Mutating a nanobody against an actinomycete SH3 domain-containing protein

The surface this nanobody covers is a patch of strands and loops on an SH3 domain-containing protein from Actinomycetes, mixing charged side chains, rings and exposed backbone. All structures and binding changes here are computed for each variant, and none is measured.

Target: MFVLTCDHQIPNRPPLRVEVDDEVVVEHRTSDWPEFVFVTAYKGSGWVPARHLAIDGNTATVIRPYDTTELAARVGERVERIHNDAQSGWSWCRNDRGEEGWVPNRSLDQLN

Starting nanobody: EVQLVESGGGLVQAGGSLRLSCVASGITLEDHWMAWYRQPPGNERDWVATIYGDIIMYADSVKGRFTVSRDNAKNTLYLQMNSLEPEDTATYYCWDNNSEIWGQGTLVTVSS

This is the structural model for those sequences.
Amino acid sequence: MFVLTCDHQIPNRPPLRVEVDDEVVVEHRTSDWPEFVFVTAYKGSGWVPARHLAIDGNTATVIRPYDTTELAARVGERVERIHNDAQSGWSWCRNDRGEEGWVPNRSLDQLN
Amino acid sequence: EVQLVESGGGLVQAGGSLRLSCVASGITLEDHWMAWYRQPPGNERDWVATIYGDIIMYADSVKGRFTVSRDNAKNTLYLQMNSLEPEDTATYYCWDNNSEIWGQGTLVTVSS
Repeated sequence: MFVLTCDHQIPNRPPLRVEVDDEVVVEHRTSDWPEFVFVTAYKGSGWVPARHLAIDGNTATVIRPYDTTELAARVGERVERIHNDAQSGWSWCRNDRGEEGWVPNRSLDQLN
Repeated sequence: EVQLVESGGGLVQAGGSLRLSCVASGITLEDHWMAWYRQPPGNERDWVATIYGDIIMYADSVKGRFTVSRDNAKNTLYLQMNSLEPEDTATYYCWDNNSEIWGQGTLVTVSS
């Protein structure tokens, strides 16, 4: 069980889910998260880890699925960590309402 | 200031048609990746259709019934909705992917 050490606000942008073989446009945006690239598909846009993509110039093919959904949470809120993606620095979490999404590892503390 | 203003929603019987409009200001619609989303009551906002240049894509649930078009002289995006079903009841939103701005939404209610 983990607790939020600061608020996690989510983007205004709707979440994007990409599947293997999806074609996306790569946009070069500055980010605090060096493992991520910004992509746009016909069904939306979002930040996807570069290792999930085969990038060729301004386009990419998805080689591993990814769901960009983030979990909004306030400091002190408790969440279950379902999957820690240590390479990206984010964990897929679930709250007590059954909602799921990514939370930055730096915003989480393990409860003993 | 970028603004998107939807209109044309209302009450319609199943099998009927409506045409929604999204008037843009502060951008040139023709140059942007634009989309329609809808939010059924008590549900998440779902992707409906995308238009970018000559590319138009639809969600499977609306293919063949809905048509997106654009009038560049009026800087207006349209959603023509035919063969409406009660499951199409939702607030419909215009989304500009480039500026990451939502419209205020227009309510469509489809009754049996």

Numbering runs sequentially along each chain, without an antibody scheme. Mutated residues are always the binder's.

1. The first candidate has isoleucine in place of Met57 and tyrosine in place of Glu100. Met57 lies against target Tyr42, while Glu100 in CDR3 forms salt bridges with target Arg13 and Arg29. Swapped into the starting design, the pair is predicted to impair binding. No reliable pose emerges; losing the negative charge may contribute.

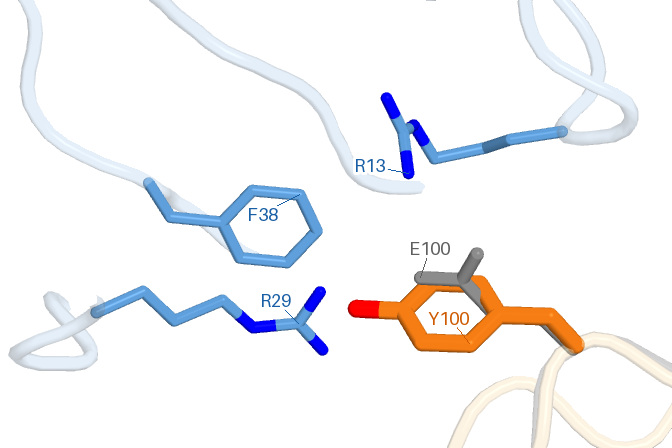
Tyrosine (orange) in place of Glu100 (gray), laid onto the earlier pose, with target Arg13, Arg29 and Phe38 (blue). These views use one predicted model apiece and draw its polar contacts as dashes; only those that persist from model to model count as bonds in the text.

2. Threonine goes in place of Trp33, a CDR1 residue resting on target Thr40, Ala41 and Tyr42. This leaves the predicted hold looser than the starting design's. The pose is uncertain, and threonine may be too short to replace the ring's contacts.

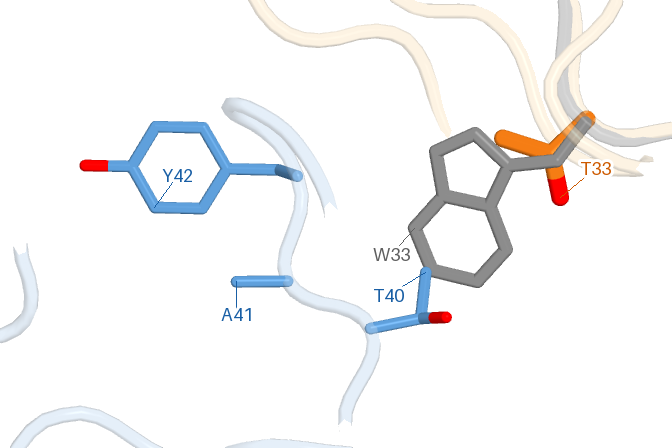
Threonine in place of Trp33, overlaid on the earlier pose, with target Thr40, Ala41 and Tyr42.

3. Here serine goes in place of Asp31, which has no steady target contact, and glutamine in place of Trp33, which covers target Thr40 to Tyr42. The candidate is predicted to perform better than the starting design, and both mutations carry forward. Gln33 hydrogen-bonds to the backbone of target Ala41, while Ser31 makes no lasting contact. That bond is a plausible reason, though neither mutation is isolated.

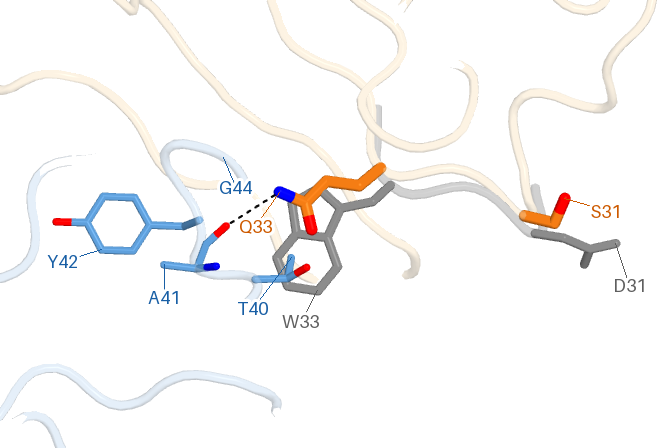
Glutamine in place of Trp33 and serine in place of Asp31, with target Thr40, Ala41, Tyr42 and Gly44.

4. Histidine in place of Gln33 comes with aspartate in place of Glu100. The old residues bond to the target's Ala41 backbone and Arg13, respectively. Added to the best design so far, the pair sharply impairs predicted binding, with no dependable pose. Aspartate keeps the charge but shortens its reach, and histidine is stiffer than glutamine; either could matter.

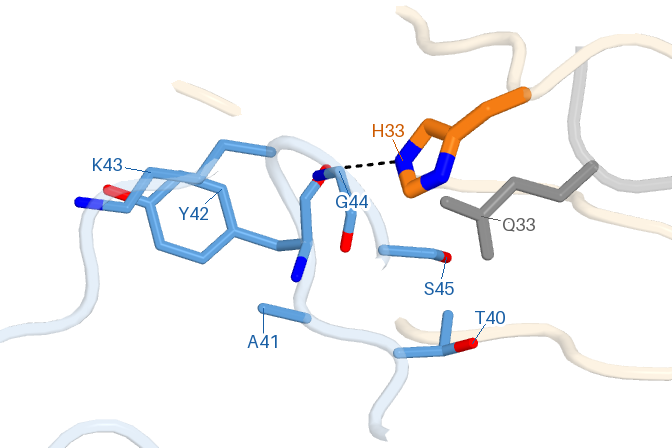
Histidine in place of Gln33, with target residues Thr40 through Ser45.

5. This candidate puts arginine in place of Thr50 and tyrosine in place of Trp95. Thr50 in CDR2 touches target Tyr42 and hydrogen-bonds to its backbone; Trp95 in CDR3 lies against target Arg13 and Pro14. The predicted hold is far looser than that of the best design so far, and the binder cannot be placed reliably. Arginine may crowd the site, while tyrosine offers less ring surface.

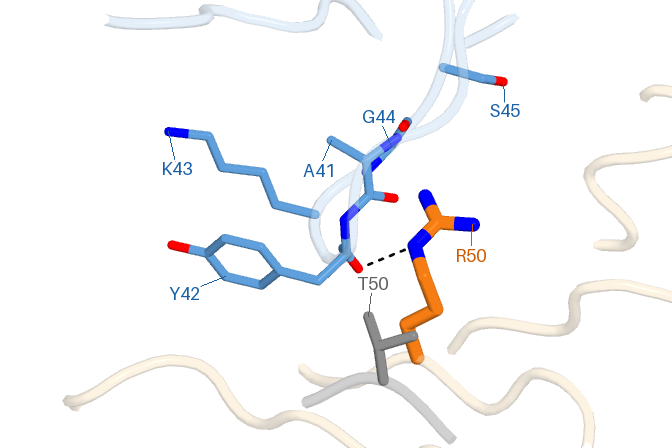
Arginine in place of Thr50, with target residues Ala41 through Ser45.

6. Serine in place of Gln33 changes only the residue bonded to the target's Ala41 backbone. It is predicted to perform worse than the best design so far. The pose shifts: Ser33 hydrogen-bonds to target Glu27, and binder Trp47, Thr50 and Tyr52 gain contacts, but Thr50 loses target Tyr42 and binder Tyr37 loses its bond to the target's Lys43 backbone. Serine probably lacks the reach to support the earlier arrangement.

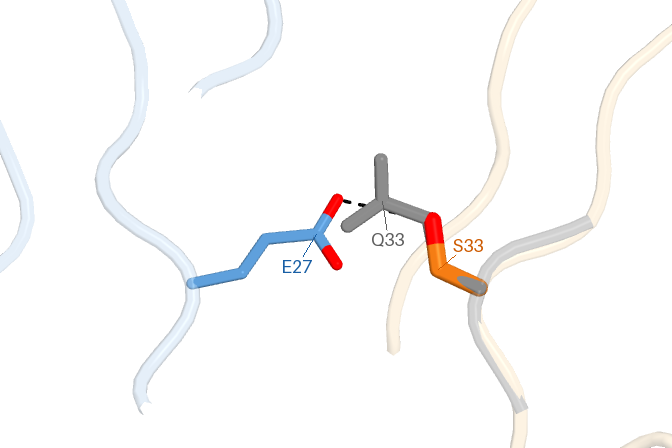
Serine in place of Gln33 near target Glu27, with the old binder laid onto the new pose.

7. Arginine in place of Thr50 is now paired with alanine in place of Glu100, changing the partners of target Tyr42 and Arg13. Introduced into the best design so far, they greatly impair predicted binding. No trustworthy pose results. Adding a positive charge and removing a negative one may suit this arginine- and lysine-bearing patch poorly.

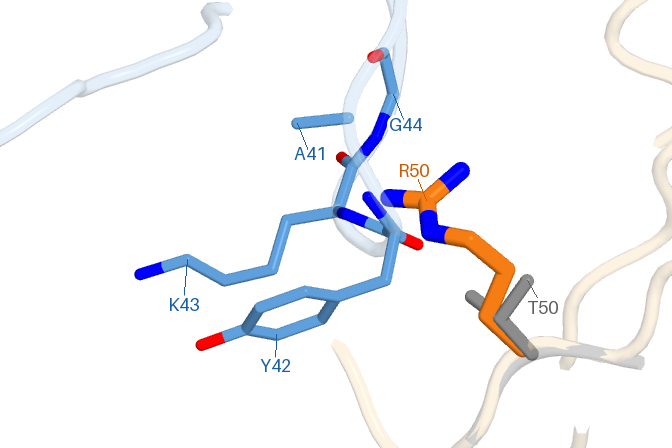
Arginine in place of Thr50, superimposed on the earlier pose, with target Ala41 through Gly44.

8. Isoleucine goes in place of Gln33, the partner of target Ala41, and threonine in place of Ile56, which has no steady contact. The modelled hold is looser than in the best design so far. Ile33 only grazes target Thr40, Thr56 stays unengaged, and binder Trp47 loses contact with target Tyr42. Isoleucine's side chain cannot hydrogen-bond, which may explain some of the loss.

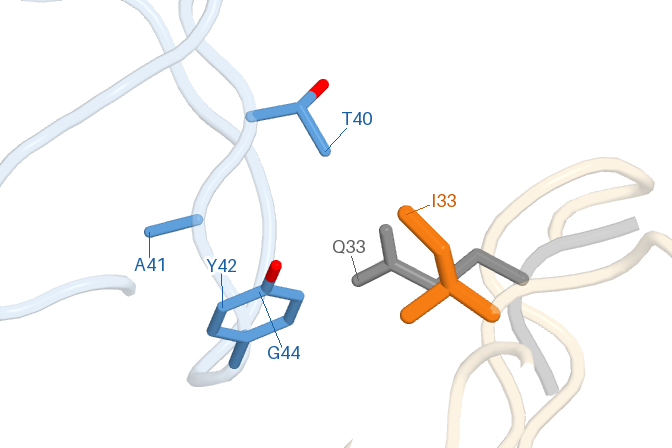
Isoleucine in place of Gln33, with target Thr40, Ala41, Tyr42 and Gly44.

9. Valine in place of Leu29 alters a CDR1 residue with no consistent target contact. The candidate is predicted to perform on par with the best design so far, and is not kept. Val29 also stays off the interface, presumably why the trim matters little.

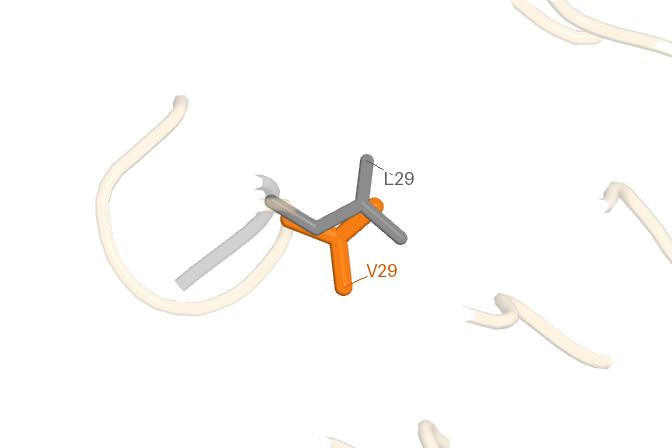
Valine in place of Leu29, with no target residue near enough to draw.

10. Serine in place of Thr50 and phenylalanine in place of Trp95 alter the residues against target Tyr42 and against target Arg13 and Pro14. Swapped into the best design so far, they severely impair predicted binding, leaving the pose unresolved. The hydroxyl and aromatic character survive, so the smaller size of either side chain may be responsible.

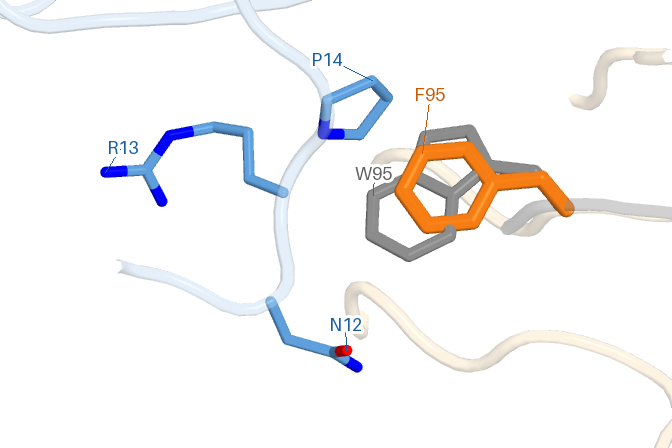
Phenylalanine in place of Trp95, laid onto the earlier pose, with target Asn12, Arg13 and Pro14.

11. Next come valine in place of Thr50, at the target's Tyr42 backbone, and isoleucine in place of Trp95, at target Arg13 and Pro14. The predicted hold is much looser than in the best design so far, with no convincing pose. Valine keeps threonine's shape without its hydroxyl, and isoleucine has no flat face to offer proline; both could contribute.

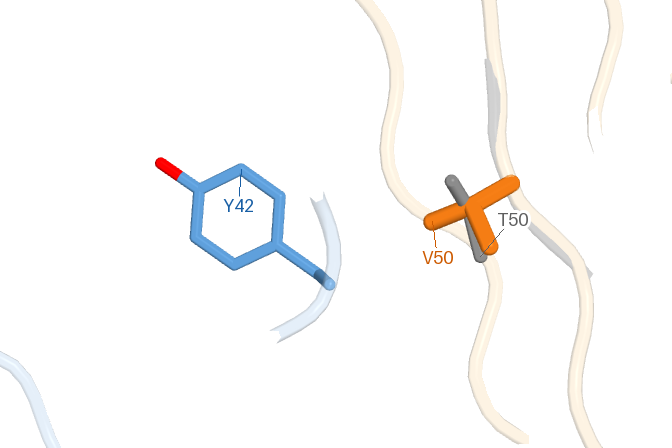
Valine in place of Thr50, overlaid on the earlier pose, with target Tyr42.

12. This candidate has phenylalanine in place of Thr50, beside target Tyr42, and tyrosine in place of Trp95, beside target Arg13 and Pro14. It is predicted to perform far worse than the best design so far. Its placement is uncertain, but a bulky ring may fit badly where threonine approaches the target backbone.

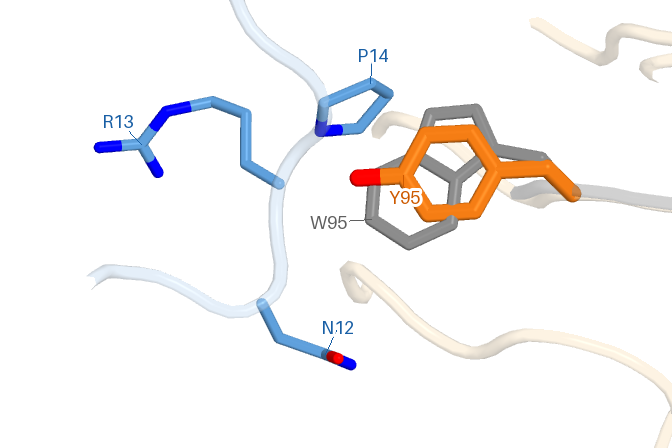
Tyrosine in place of Trp95, superimposed on the earlier pose, with target Asn12, Arg13 and Pro14.

13. Leucine in place of Thr50 and arginine in place of Trp95 again change the partners of target Tyr42, Arg13 and Pro14. In the best design so far, they strongly impair predicted binding and yield no credible pose. Leucine lacks the hydroxyl, and Arg95 could repel target Arg13.

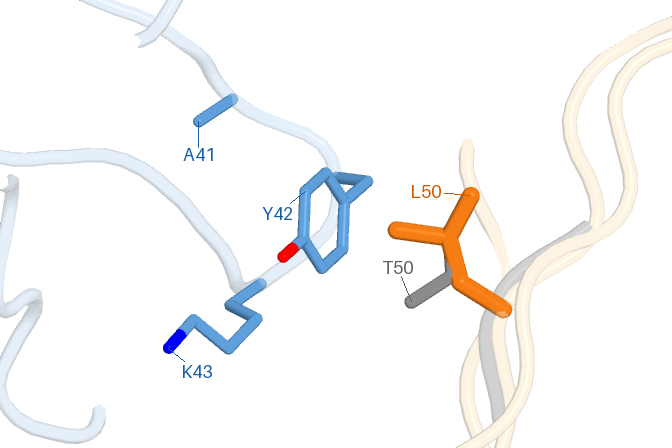
Leucine in place of Thr50, laid onto the earlier pose, with target Ala41, Tyr42 and Lys43.

14. Phenylalanine goes in place of Met57, the CDR2 residue lying against target Tyr42. This leaves the predicted hold tighter than in the best design so far, and it carries forward. Phe57 meets the same tyrosine, and a rigid ring probably complements it better than flexible methionine does.

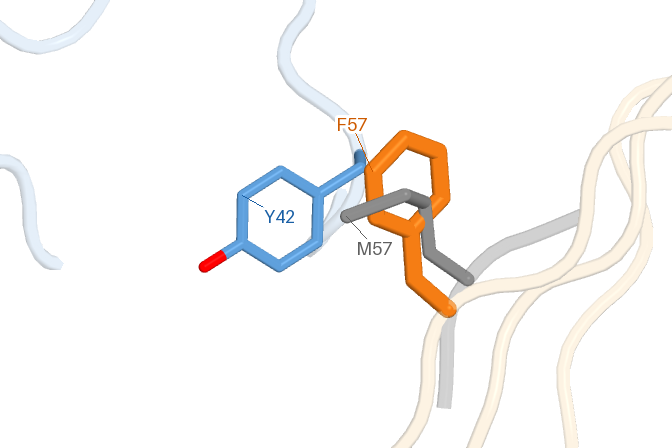
Phenylalanine in place of Met57, with target Tyr42.

15. Isoleucine in place of Gln33 is combined with glutamate in place of Asn97. Gln33 bonds to the target's Ala41 backbone, while Asn97 in CDR3 touches target Gly44 and hydrogen-bonds to target Ser45. The candidate is predicted to perform far worse than the best design so far, without a reliable pose. Isoleucine gives up an amide, and glutamate may be too long for asparagine's niche.

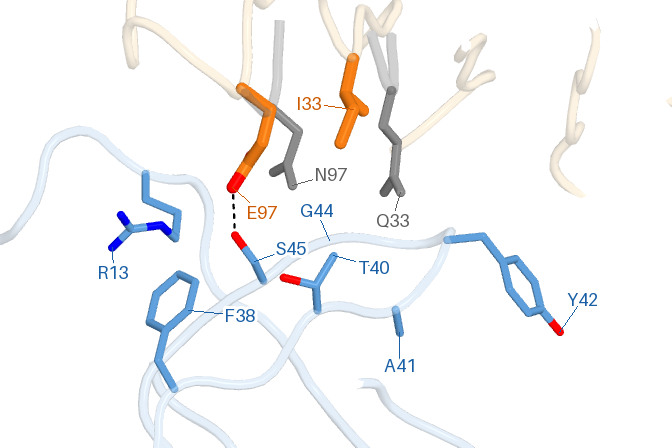
Glutamate in place of Asn97 and isoleucine in place of Gln33, with target residues including Thr40, Ala41, Gly44 and Ser45.

16. Arginine goes in place of Tyr52, which has no steady contact, and tyrosine in place of Phe57, which rests on target Tyr42. Swapped into the best design so far, the pair boosts predicted binding, and both carry forward. Tyr57 keeps the ring contact, and Arg52 just brushes target Ala41 and Tyr42. These contacts do not clearly explain the gain or show which mutation supplies it.

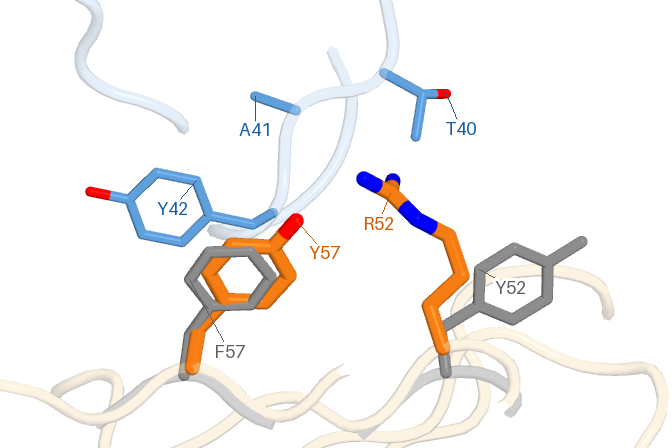
Tyrosine in place of Phe57 and arginine in place of Tyr52, with target Thr40, Ala41 and Tyr42.

17. Serine in place of Tyr57 and phenylalanine in place of Trp95 change residues resting on target Tyr42 and on target Arg13 and Pro14. The predicted hold is far looser than in the best design so far. Both new residues keep those partners, and binder Glu100 additionally packs against target Arg13, so the contacts alone do not explain the drop. Smaller side chains may simply bury less surface.

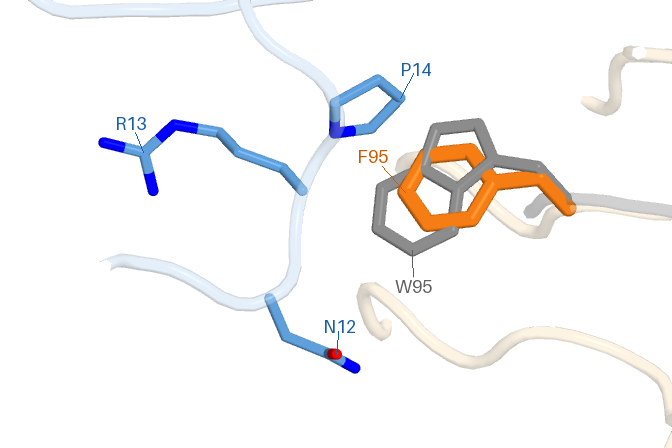
Phenylalanine in place of Trp95, with target Asn12, Arg13 and Pro14.

The best design overall is candidate 16, carrying Ser31, Gln33, Arg52 and Tyr57. It is predicted to bind far better than the start, with moderate confidence in the modelled interface.

Final nanobody: EVQLVESGGGLVQAGGSLRLSCVASGITLESHQMAWYRQPPGNERDWVATIRGDIIYYADSVKGRFTVSRDNAKNTLYLQMNSLEPEDTATYYCWDNNSEIWGQGTLVTVSS

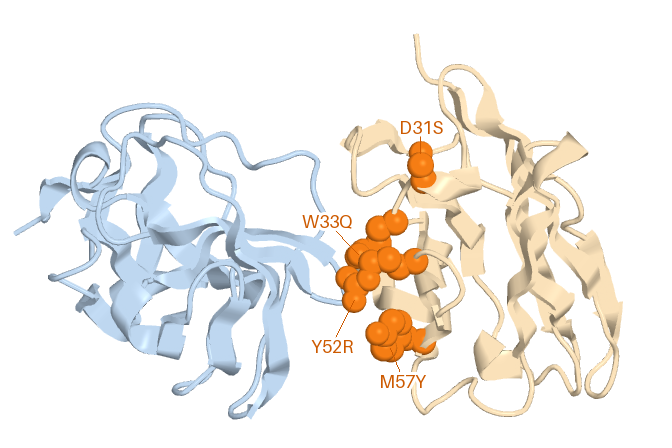
The final complex, with the target pale blue, the binder pale orange and the side chains that differ from the start as orange spheres.

Around target Tyr42, the predictions favor an aromatic ring at binder position 57 and small, hydroxyl-bearing Thr50 against the backbone. At binder position 33 they favor glutamine, which reaches the target's Ala41 backbone, over short or purely hydrophobic side chains.

Elsewhere they favor keeping the binder's broad Trp95 against target Arg13 and Pro14, acidic Glu100 by target Arg13 and Arg29, and compact, polar Asn97 at target Ser45. Binder framework residues Tyr37, Trp47 and Trp102, never mutated here, add contacts with target Asn12, Pro14, Tyr42 and Lys43.

The main thing to avoid is replacing binder Thr50 or Trp95: every candidate that does so is predicted to be far worse, even with similar side chains. Those positions, like 97 and 100, are only ever changed alongside another, so their individual importance remains an inference.